The target is a sensor histidine kinase from Nostocales, possibly a single domain of it.

Target sequence: MGSKAVDIHDGIDSTIMLVQSRLNPSNKRLQIEVIKEYGNLPLVECYPGQLNQVFLNILVNALDTLEDSTLRGRWTTKKFNIIDNTRIYIRTQLLEPNQITISIADNGLGIPSDTLKQIFNPFFTTKPVGQGTGMGLAISYQIITQKHGGSLECISQPGVGAEFIIRIPLQQLVSNF

Starting binder, a 76-residue minibinder: QFEFFDEEDLELRYQILRETLRNFGGVDKKDIPSDNEDFDEFFDEFLERYDGDFDELFESFEKIRRAFRERRRRRR

Structure prediction before any mutation:
């Protein structure tokens, strides 16, 4: 499908609803709270399905991390901060007249520095077989950089959490080819 | 103003998700669990294995959400 101008927040909200089951309490984790801090955004020209796929892949990564953090806290006697309120923060902001940022952060155990260097590598995964795609972040990187002319970065500190930051322009350049 | 977007109405969300699977195709409606915990596992596995067009998936989902909003509006 071609690009079209859309409300980014509708796509994010639809994606959150698709993963609702993972936000509910389970034997593996406490309830996960989603905190939305939506800025005032204009309509954004994008490929909505592809961009929503990026949101889904990043959200699933955060959910997997929070689930693992909860299980690790239940099994260890070491002095380890057990997260009492597991959270995902979603922030959007208009940056300069022609870009937006979308930040999706979790308060899980974070990503080790060696792994952080590799998370967008299509051949790298830390997940056991059968626990997700393992390629979702690499595909997301390509969608953001190649199809939307933007950037996708991850900032993480072990024990603190991880934050994925998407930056895309408001409008897509039309190819004259 | 309508309550279709009440994110705290968990049963409505399960209804929308089940209906999305029924109308999306490739899923036999007899295989869709009626129990919410079984449905959660079923739906998570569906999303994990999904290799189709995400535009189609999200468009189907949004269509179903709109249909539920219309039904709630008429009951008012």
């Amino acid at each position: 499908m071609g690009s079209k101008a859309v409300d980014i927040h509708d796509g994010i909200d639809s994606t959150i609803m698709l993963v609702q089951s993972r936000l509910n309490p389970s034997n593996k984790r406490l309830q996960i709270e989603v905190i939305k801090e939506y800025g005032n955004l204009p309509l954004v020209e994008c490929y909505p399905g592809q961009l929503n796929q990026v949101f889904l892949n990043i959200l699933v990564n955060a959910l997997d991390t929070l689930e693992d953090s909860t299980l690790r806290g239940r099994w260890t006697t070491k002095k380890f901060n057990i997260i009492d309120n597991t959270r995902i923060y979603i922030r959007t902001q208009l940056l300069e007249p022609n870009q937006i940022t979308i930040s999706i952060a979790d308060n899980g155990l974070g990503i080790p520095s060696d792994t952080l260097k590799q998370i967008f590598n299509p051949f790298f995964t830390t997940k056991p077989v059968g626990q997700g795609t393992g390629m979702g972040l690499a595909i997301s990187y390509q969608i953001i950089t190649q199809k939307h002319g933007g950037s996708l970065e991850c900032i993480s500190q072990p024990g603190v959490g991880a934050e994925f930051i998407i930056r895309i322009p408001l409008q897509q350049l039309v190819s004259n080819f | 103003q309508f309550e279709f977007f009440d994110e705290e109405d968990l049963e409505l969300r399960y209804q929308i998700l089940r209906e999305t699977l029924r109308n999306f195709g490739g899923v036999d409606k007899k295989d869709i669990p009626s129990d919410n915990e079984d449905f959660d596992e079923f739906f998570d596995e569906f999303l994990e294995r999904y290799d189709g067009d995400f535009d189609e998936l999200f468009e189907s989902f949004e269509k179903i959400r709109r249909a539920f909003r219309e039904r709630r509006r008429r009951r008012r």

All structures and outcomes described here are computational predictions, evaluated at the binding interface, and none is a measurement.

The first mutant carries the binder substitutions I16→F and F58→R. I16, in helix 1, grazes target M17, while F58, in helix 3, rests against target T15, L18 and N52. The calculation strongly disfavors the pair and finds no reliable binding arrangement. Placing a charge against L18 may be costly, though the added bulk at position 16 could also contribute. The starting binder is retained.

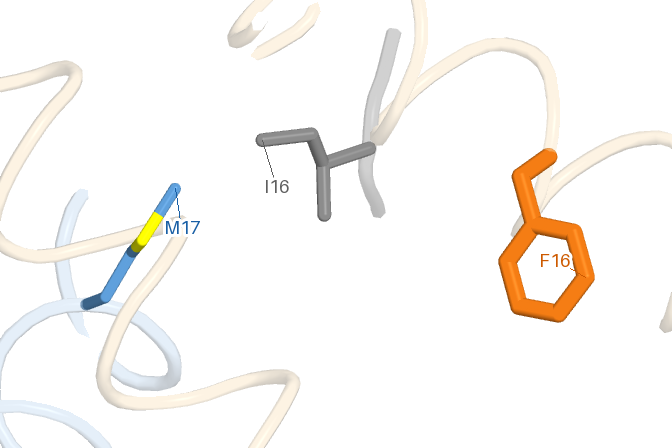
I16→F near target M17, with the mutant overlaid on the earlier pose; in close-ups the old side chain is gray, the new one orange and target residues blue. Here and below, any dashes link polar atoms that lie close in one sampled model; the text counts only contacts that most of the models share.

F2→Y adds a hydroxyl to a binder loop residue that has no lasting contact with the target. The calculation is indifferent, and the substitution is set aside. Y2 also stays off the interface, which probably explains the result. Elsewhere, binder D55 settles against target G49 and binder R65 leaves target M17.

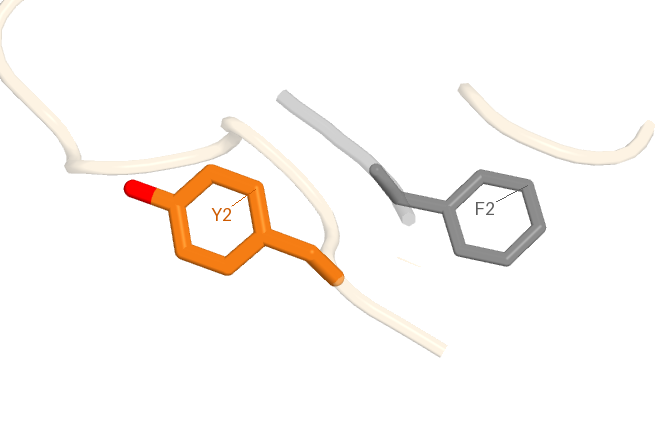
F2→Y, with the old binder overlaid on the new pose and no target residue near enough to draw.

L10→Q replaces a helix 1 leucine that lightly brushes target Q20. This mutant is favored by the calculation and becomes the best design so far. Q10 makes no steady target contact, but binder R13 gains a hydrogen bond to the backbone of target M17, while binder F58 and E59 lose contact with target T15 and M1, respectively. The benefit may be indirect, through a repositioning of R13.

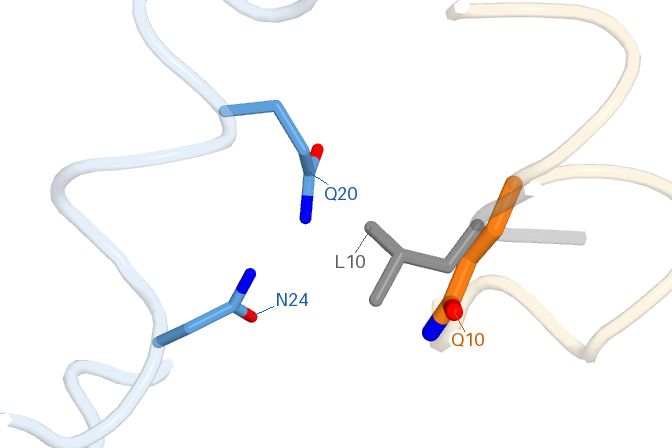
L10→Q with target Q20 and N24.

The next mutant combines R13→E and F61→V. Binder R13 has that backbone hydrogen bond and lies against target M17 and Q20, and F61, in helix 3, covers target S14, M17 and L18. The calculation disfavors the combination, which is dropped. E13 keeps only the M17 contact and V61 only S14. New contacts from binder I16 to target M17, and from binder F58 to target S14 and T15, evidently do not compensate. Glutamate cannot donate arginine's hydrogen bond and valine covers less hydrophobic surface, so either change could be responsible.

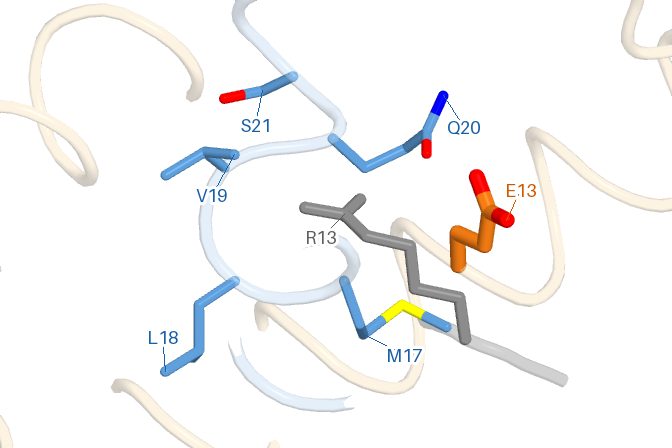
R13→E with target M17, L18, V19, Q20 and S21.

F4→P, F5→K and L57→F are made together. In helix 1, F4 skims target Q31 and F5 leans on target Q20, while L57, in helix 3, has no consistent target contact. The trio is favored and joins L10→Q in the best design so far. P4 and K5 make no steady contacts, whereas F57 reaches target L18 and binder F58 regains target T15. Extra aromatic cover for L18 is a plausible cause, although the three substitutions are not tested separately.

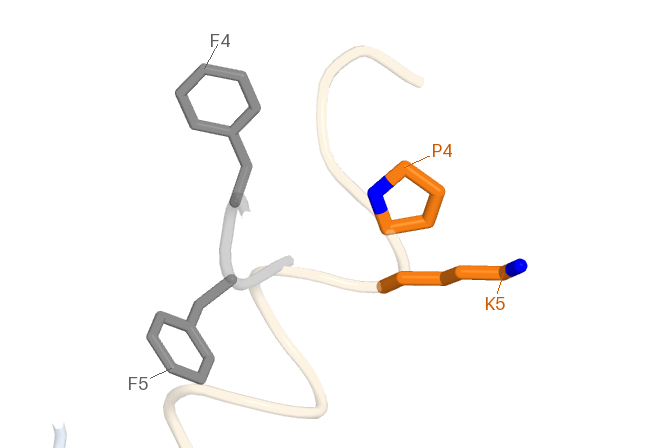
F4→P and F5→K, with the old binder overlaid on the new pose and no target residue close enough to show.

Another mutant carries D51→P, F61→M and R65→Y. Binder D51 is a loop residue off the interface, and F61 covers target S14, M17 and L18. R65, in helix 3, forms a salt bridge with target D10 and lies along target S14 and M17. The set is heavily disfavored and discarded, with no dependable complex predicted. Tyrosine cannot keep the salt bridge, methionine lacks the flat ring, and proline may strain the loop, so the cause is unresolved.

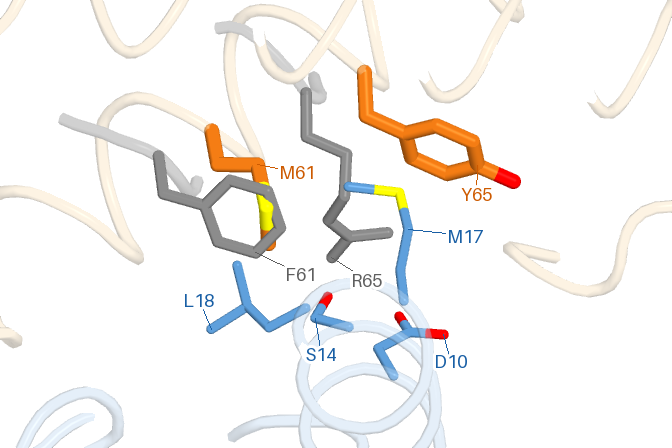
F61→M and R65→Y with target D10, S14, M17 and L18.

R13→I, F54→D and A67→E follow. Binder R13 engages target M17 and Q20. In helix 3, F54 rests on target Q53 and L56, and A67 has no steady partner. The calculation strongly disfavors this mutant and cannot place it with confidence. Losing the arginine's hydrogen bond and setting a carboxylate beside target L56 are both likely liabilities. None of the three is kept.

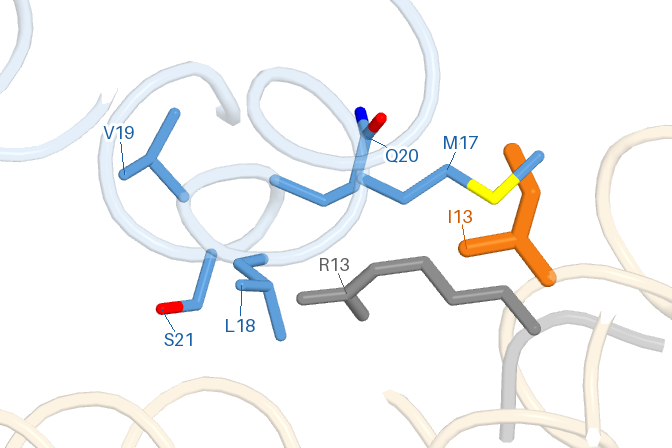
R13→I with target M17, L18, V19, Q20 and S21.

D40→T alters a helix 2 residue that sits against target S21. On its own, this substitution is strongly disfavored, and the aspartate stays. T40 makes only glancing contact with S21. That small change hardly explains so large an effect, and the lost charge or threonine's poorer fit in a helix may also matter.

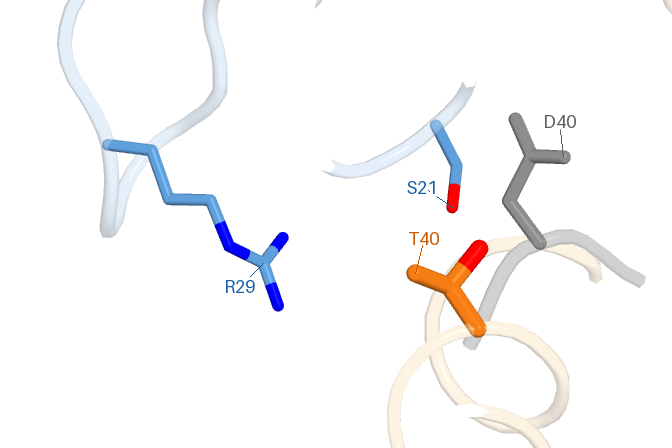
D40→T with target S21 and R29.

F54→V exchanges the ring lying on target Q53 and L56 for a short, branched side chain. The calculation disfavors it, leaving the best design so far unchanged. V54 still meets Q53 but no longer L56, suggesting that this position needs enough reach to cover the leucine.

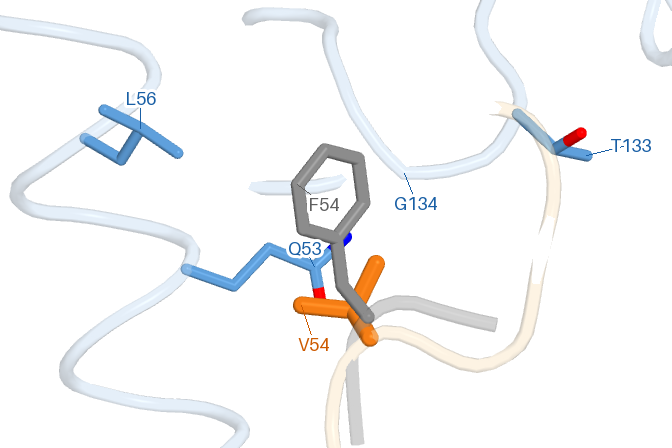
F54→V with target Q53, L56, T133 and G134.

F61→W enlarges the ring over target S14, M17 and L18. The mutant is disfavored by a wide margin and is not kept. W61 retains M17 and L18 and forms a hydrogen bond to S14, but neighboring binder R65 loses its contact with M17. The larger ring may crowd a site that phenylalanine already fills, at a cost the hydrogen bond does not repay.

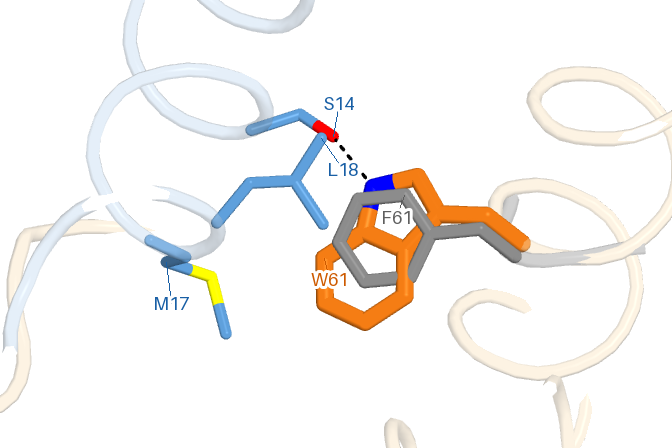
F61→W with target S14, M17 and L18.

L17→A, D51→E and R69→E make up the next mutant. Binder L17, in helix 1, lightly touches target M17 and L18, D51 has no steady contact, and R69, in helix 3, forms a salt bridge with target D10. The calculation weighs heavily against the set, which yields no credible pose and is dropped. The charge reversal could turn attraction to D10 into repulsion, and alanine could leave a gap beside the hydrophobic patch.

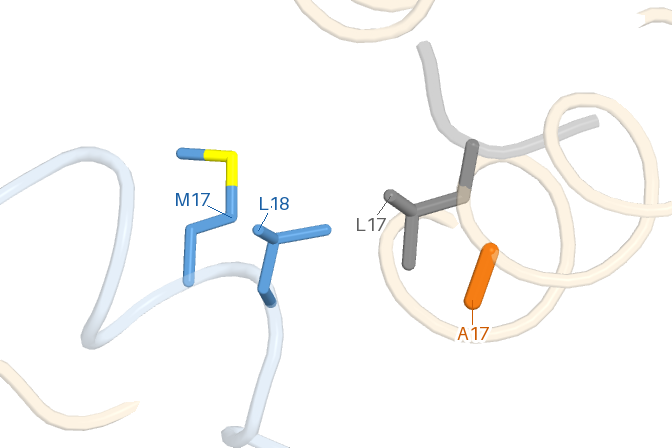
L17→A with target M17 and L18.

L47→F is paired with F54→G. Binder L47, in helix 2, contacts target L18, and F54 covers target Q53 and L56. This pair is also strongly disfavored and rejected, its position on the target being uncertain. Glycine removes the side chain and tends to destabilize helices, consistent with the valine result at position 54, but crowding by F47 cannot be excluded.

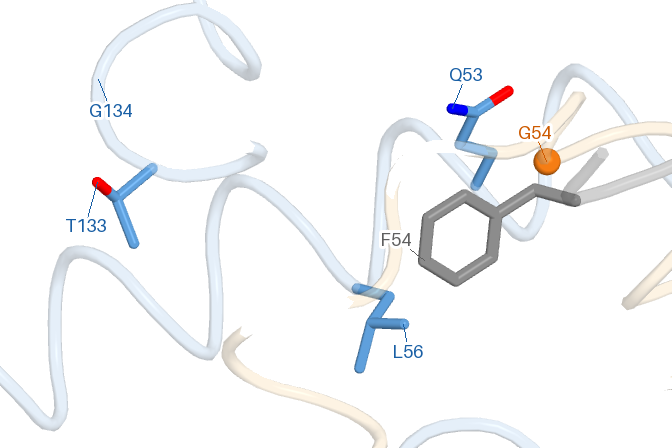
F54→G with target Q53, L56, T133 and G134.

F2→Y returns alongside F54→W. Binder F2 remains off the interface, and F54 lies on target Q53 and L56. The calculation favors this mutant, and both substitutions enter the best design so far. Y2 makes no steady contact, while W54 keeps both Q53 and L56. Since F2→Y alone was neutral in the starting binder, the gain probably comes from tryptophan covering the same residues more fully.

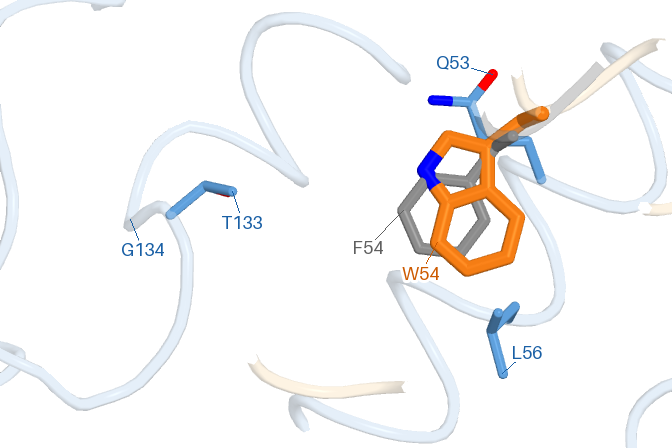
F54→W with target Q53, L56, T133 and G134.

Q1→S and D38→E change the binder's first residue and a helix 2 residue, neither in regular contact with the target. The mutant is neither favored nor disfavored, and is not adopted. S1 just brushes target Q31 and E38 remains free, so both appear peripheral.

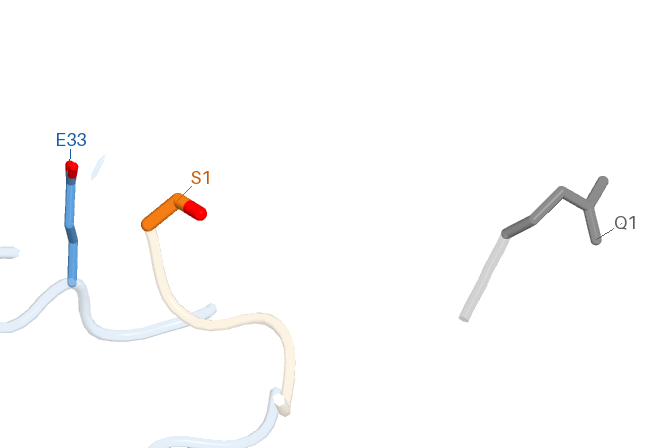
Q1→S near target E33, with the old binder overlaid on the new pose.

L17→V is combined with D40→L. Binder L17 grazes target M17 and L18, and D40 adjoins target S21. The calculation strongly disfavors the pair and gives no trustworthy complex, so both original residues remain. As with threonine, removing the aspartate may be costly, although shortening L17 could contribute as well.

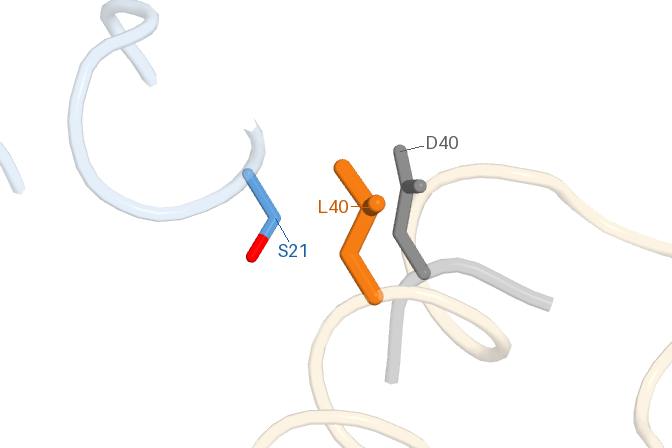
D40→L with target S21.

The next mutant carries Q1→S, R22→E and E48→A. Binder Q1 and R22, the latter in helix 1, lack steady contacts, while E48, in helix 2, skims the target loop at Q131, G132 and T133. The calculation shows no clear preference, and the set is not retained. None of the new residues holds a contact, and binder F58 loses target G49. These marginal contacts seem to contribute little.

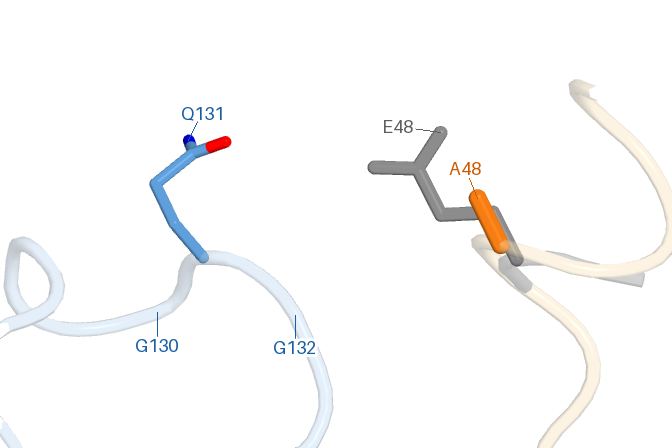
E48→A with target G130, Q131 and G132.

E48→A is then made alone, removing the glutamate that brushes target Q131, G132 and T133. The outcome is essentially unchanged, and E48 stays. A48 retains only a faint contact with G132, supporting the inference that the glutamate gains little from this loop.

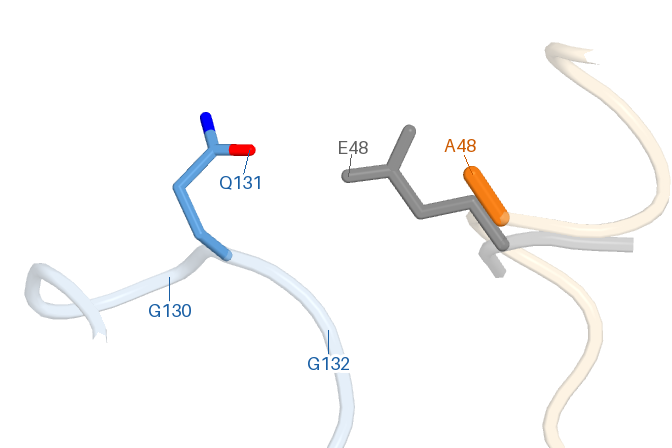
E48→A as a single substitution, with target G130, Q131 and G132.

Q1→S, I16→V and E48→A are tested together. Binder Q1 is free of the target, I16 rests against target M17, and E48 grazes the target loop. The calculation rates the mutant about level with the best design so far, which is kept. S1 and A48 have no steady contacts, and V16 touches M17 only lightly, so a slightly smaller hydrophobic residue appears tolerated there.

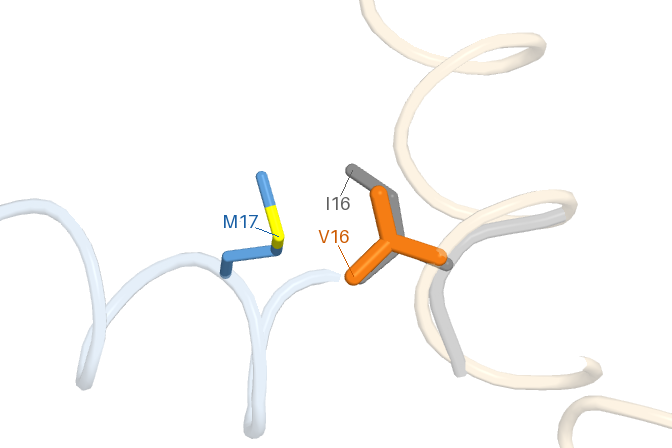
I16→V with target M17.

The best design overall carries F2→Y, F4→P, F5→K, L10→Q, F54→W and L57→F. It is strongly favored over the starting binder, and its interface is predicted with confidence.

Final sequence: QYEPKDEEDQELRYQILRETLRNFGGVDKKDIPSDNEDFDEFFDEFLERYDGDWDEFFESFEKIRRAFRERRRRRR

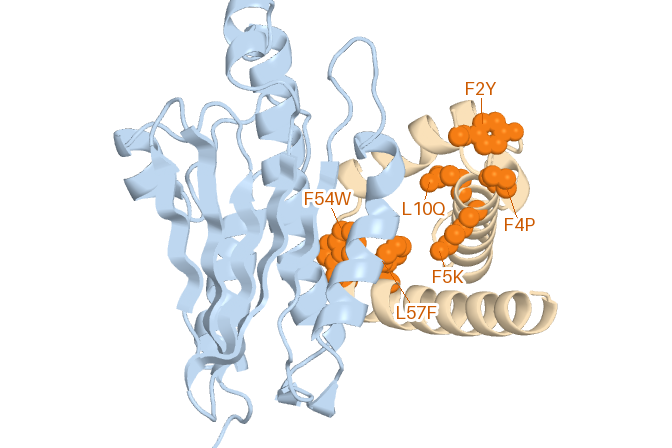
The final complex, with the target pale blue, the binder pale orange and side chains that differ from the start as orange spheres.

For this target, the predictions favor hydrophobic, largely aromatic cover of a helical surface centered on M17 and L18. Binder F43, L47, F57, F58 and F61 surround target L18, with F58 extending to T15, G49, N52, Q53 and L56, while binder I16 and F61 meet target M17. The preferred ring size depends on the site: tryptophan appears best at binder position 54, over target Q53 and L56, whereas phenylalanine is preferred at 61.

Polar contacts border this patch in the model. Binder R13 donates hydrogen bonds to the backbone of target M17 and L18, and binder D40 and D44 meet target S21, the latter through a hydrogen bond. Binder D55 bonds to the backbone of target Q50, and binder E62 to target S14. Binder R65 and R69 form salt bridges with target D10, which may offset the like charge of E62 nearby.

The predictions argue against shrinking position 54, enlarging position 61 or replacing D40 with threonine. With less certainty, because the substitutions came in groups, they also discourage charges at 54 or 58, smaller residues at 17 or 61, and loss of the arginines at 13, 65 and 69. The changes tried at binder positions 1, 2, 22, 38 and 48 appear to matter little.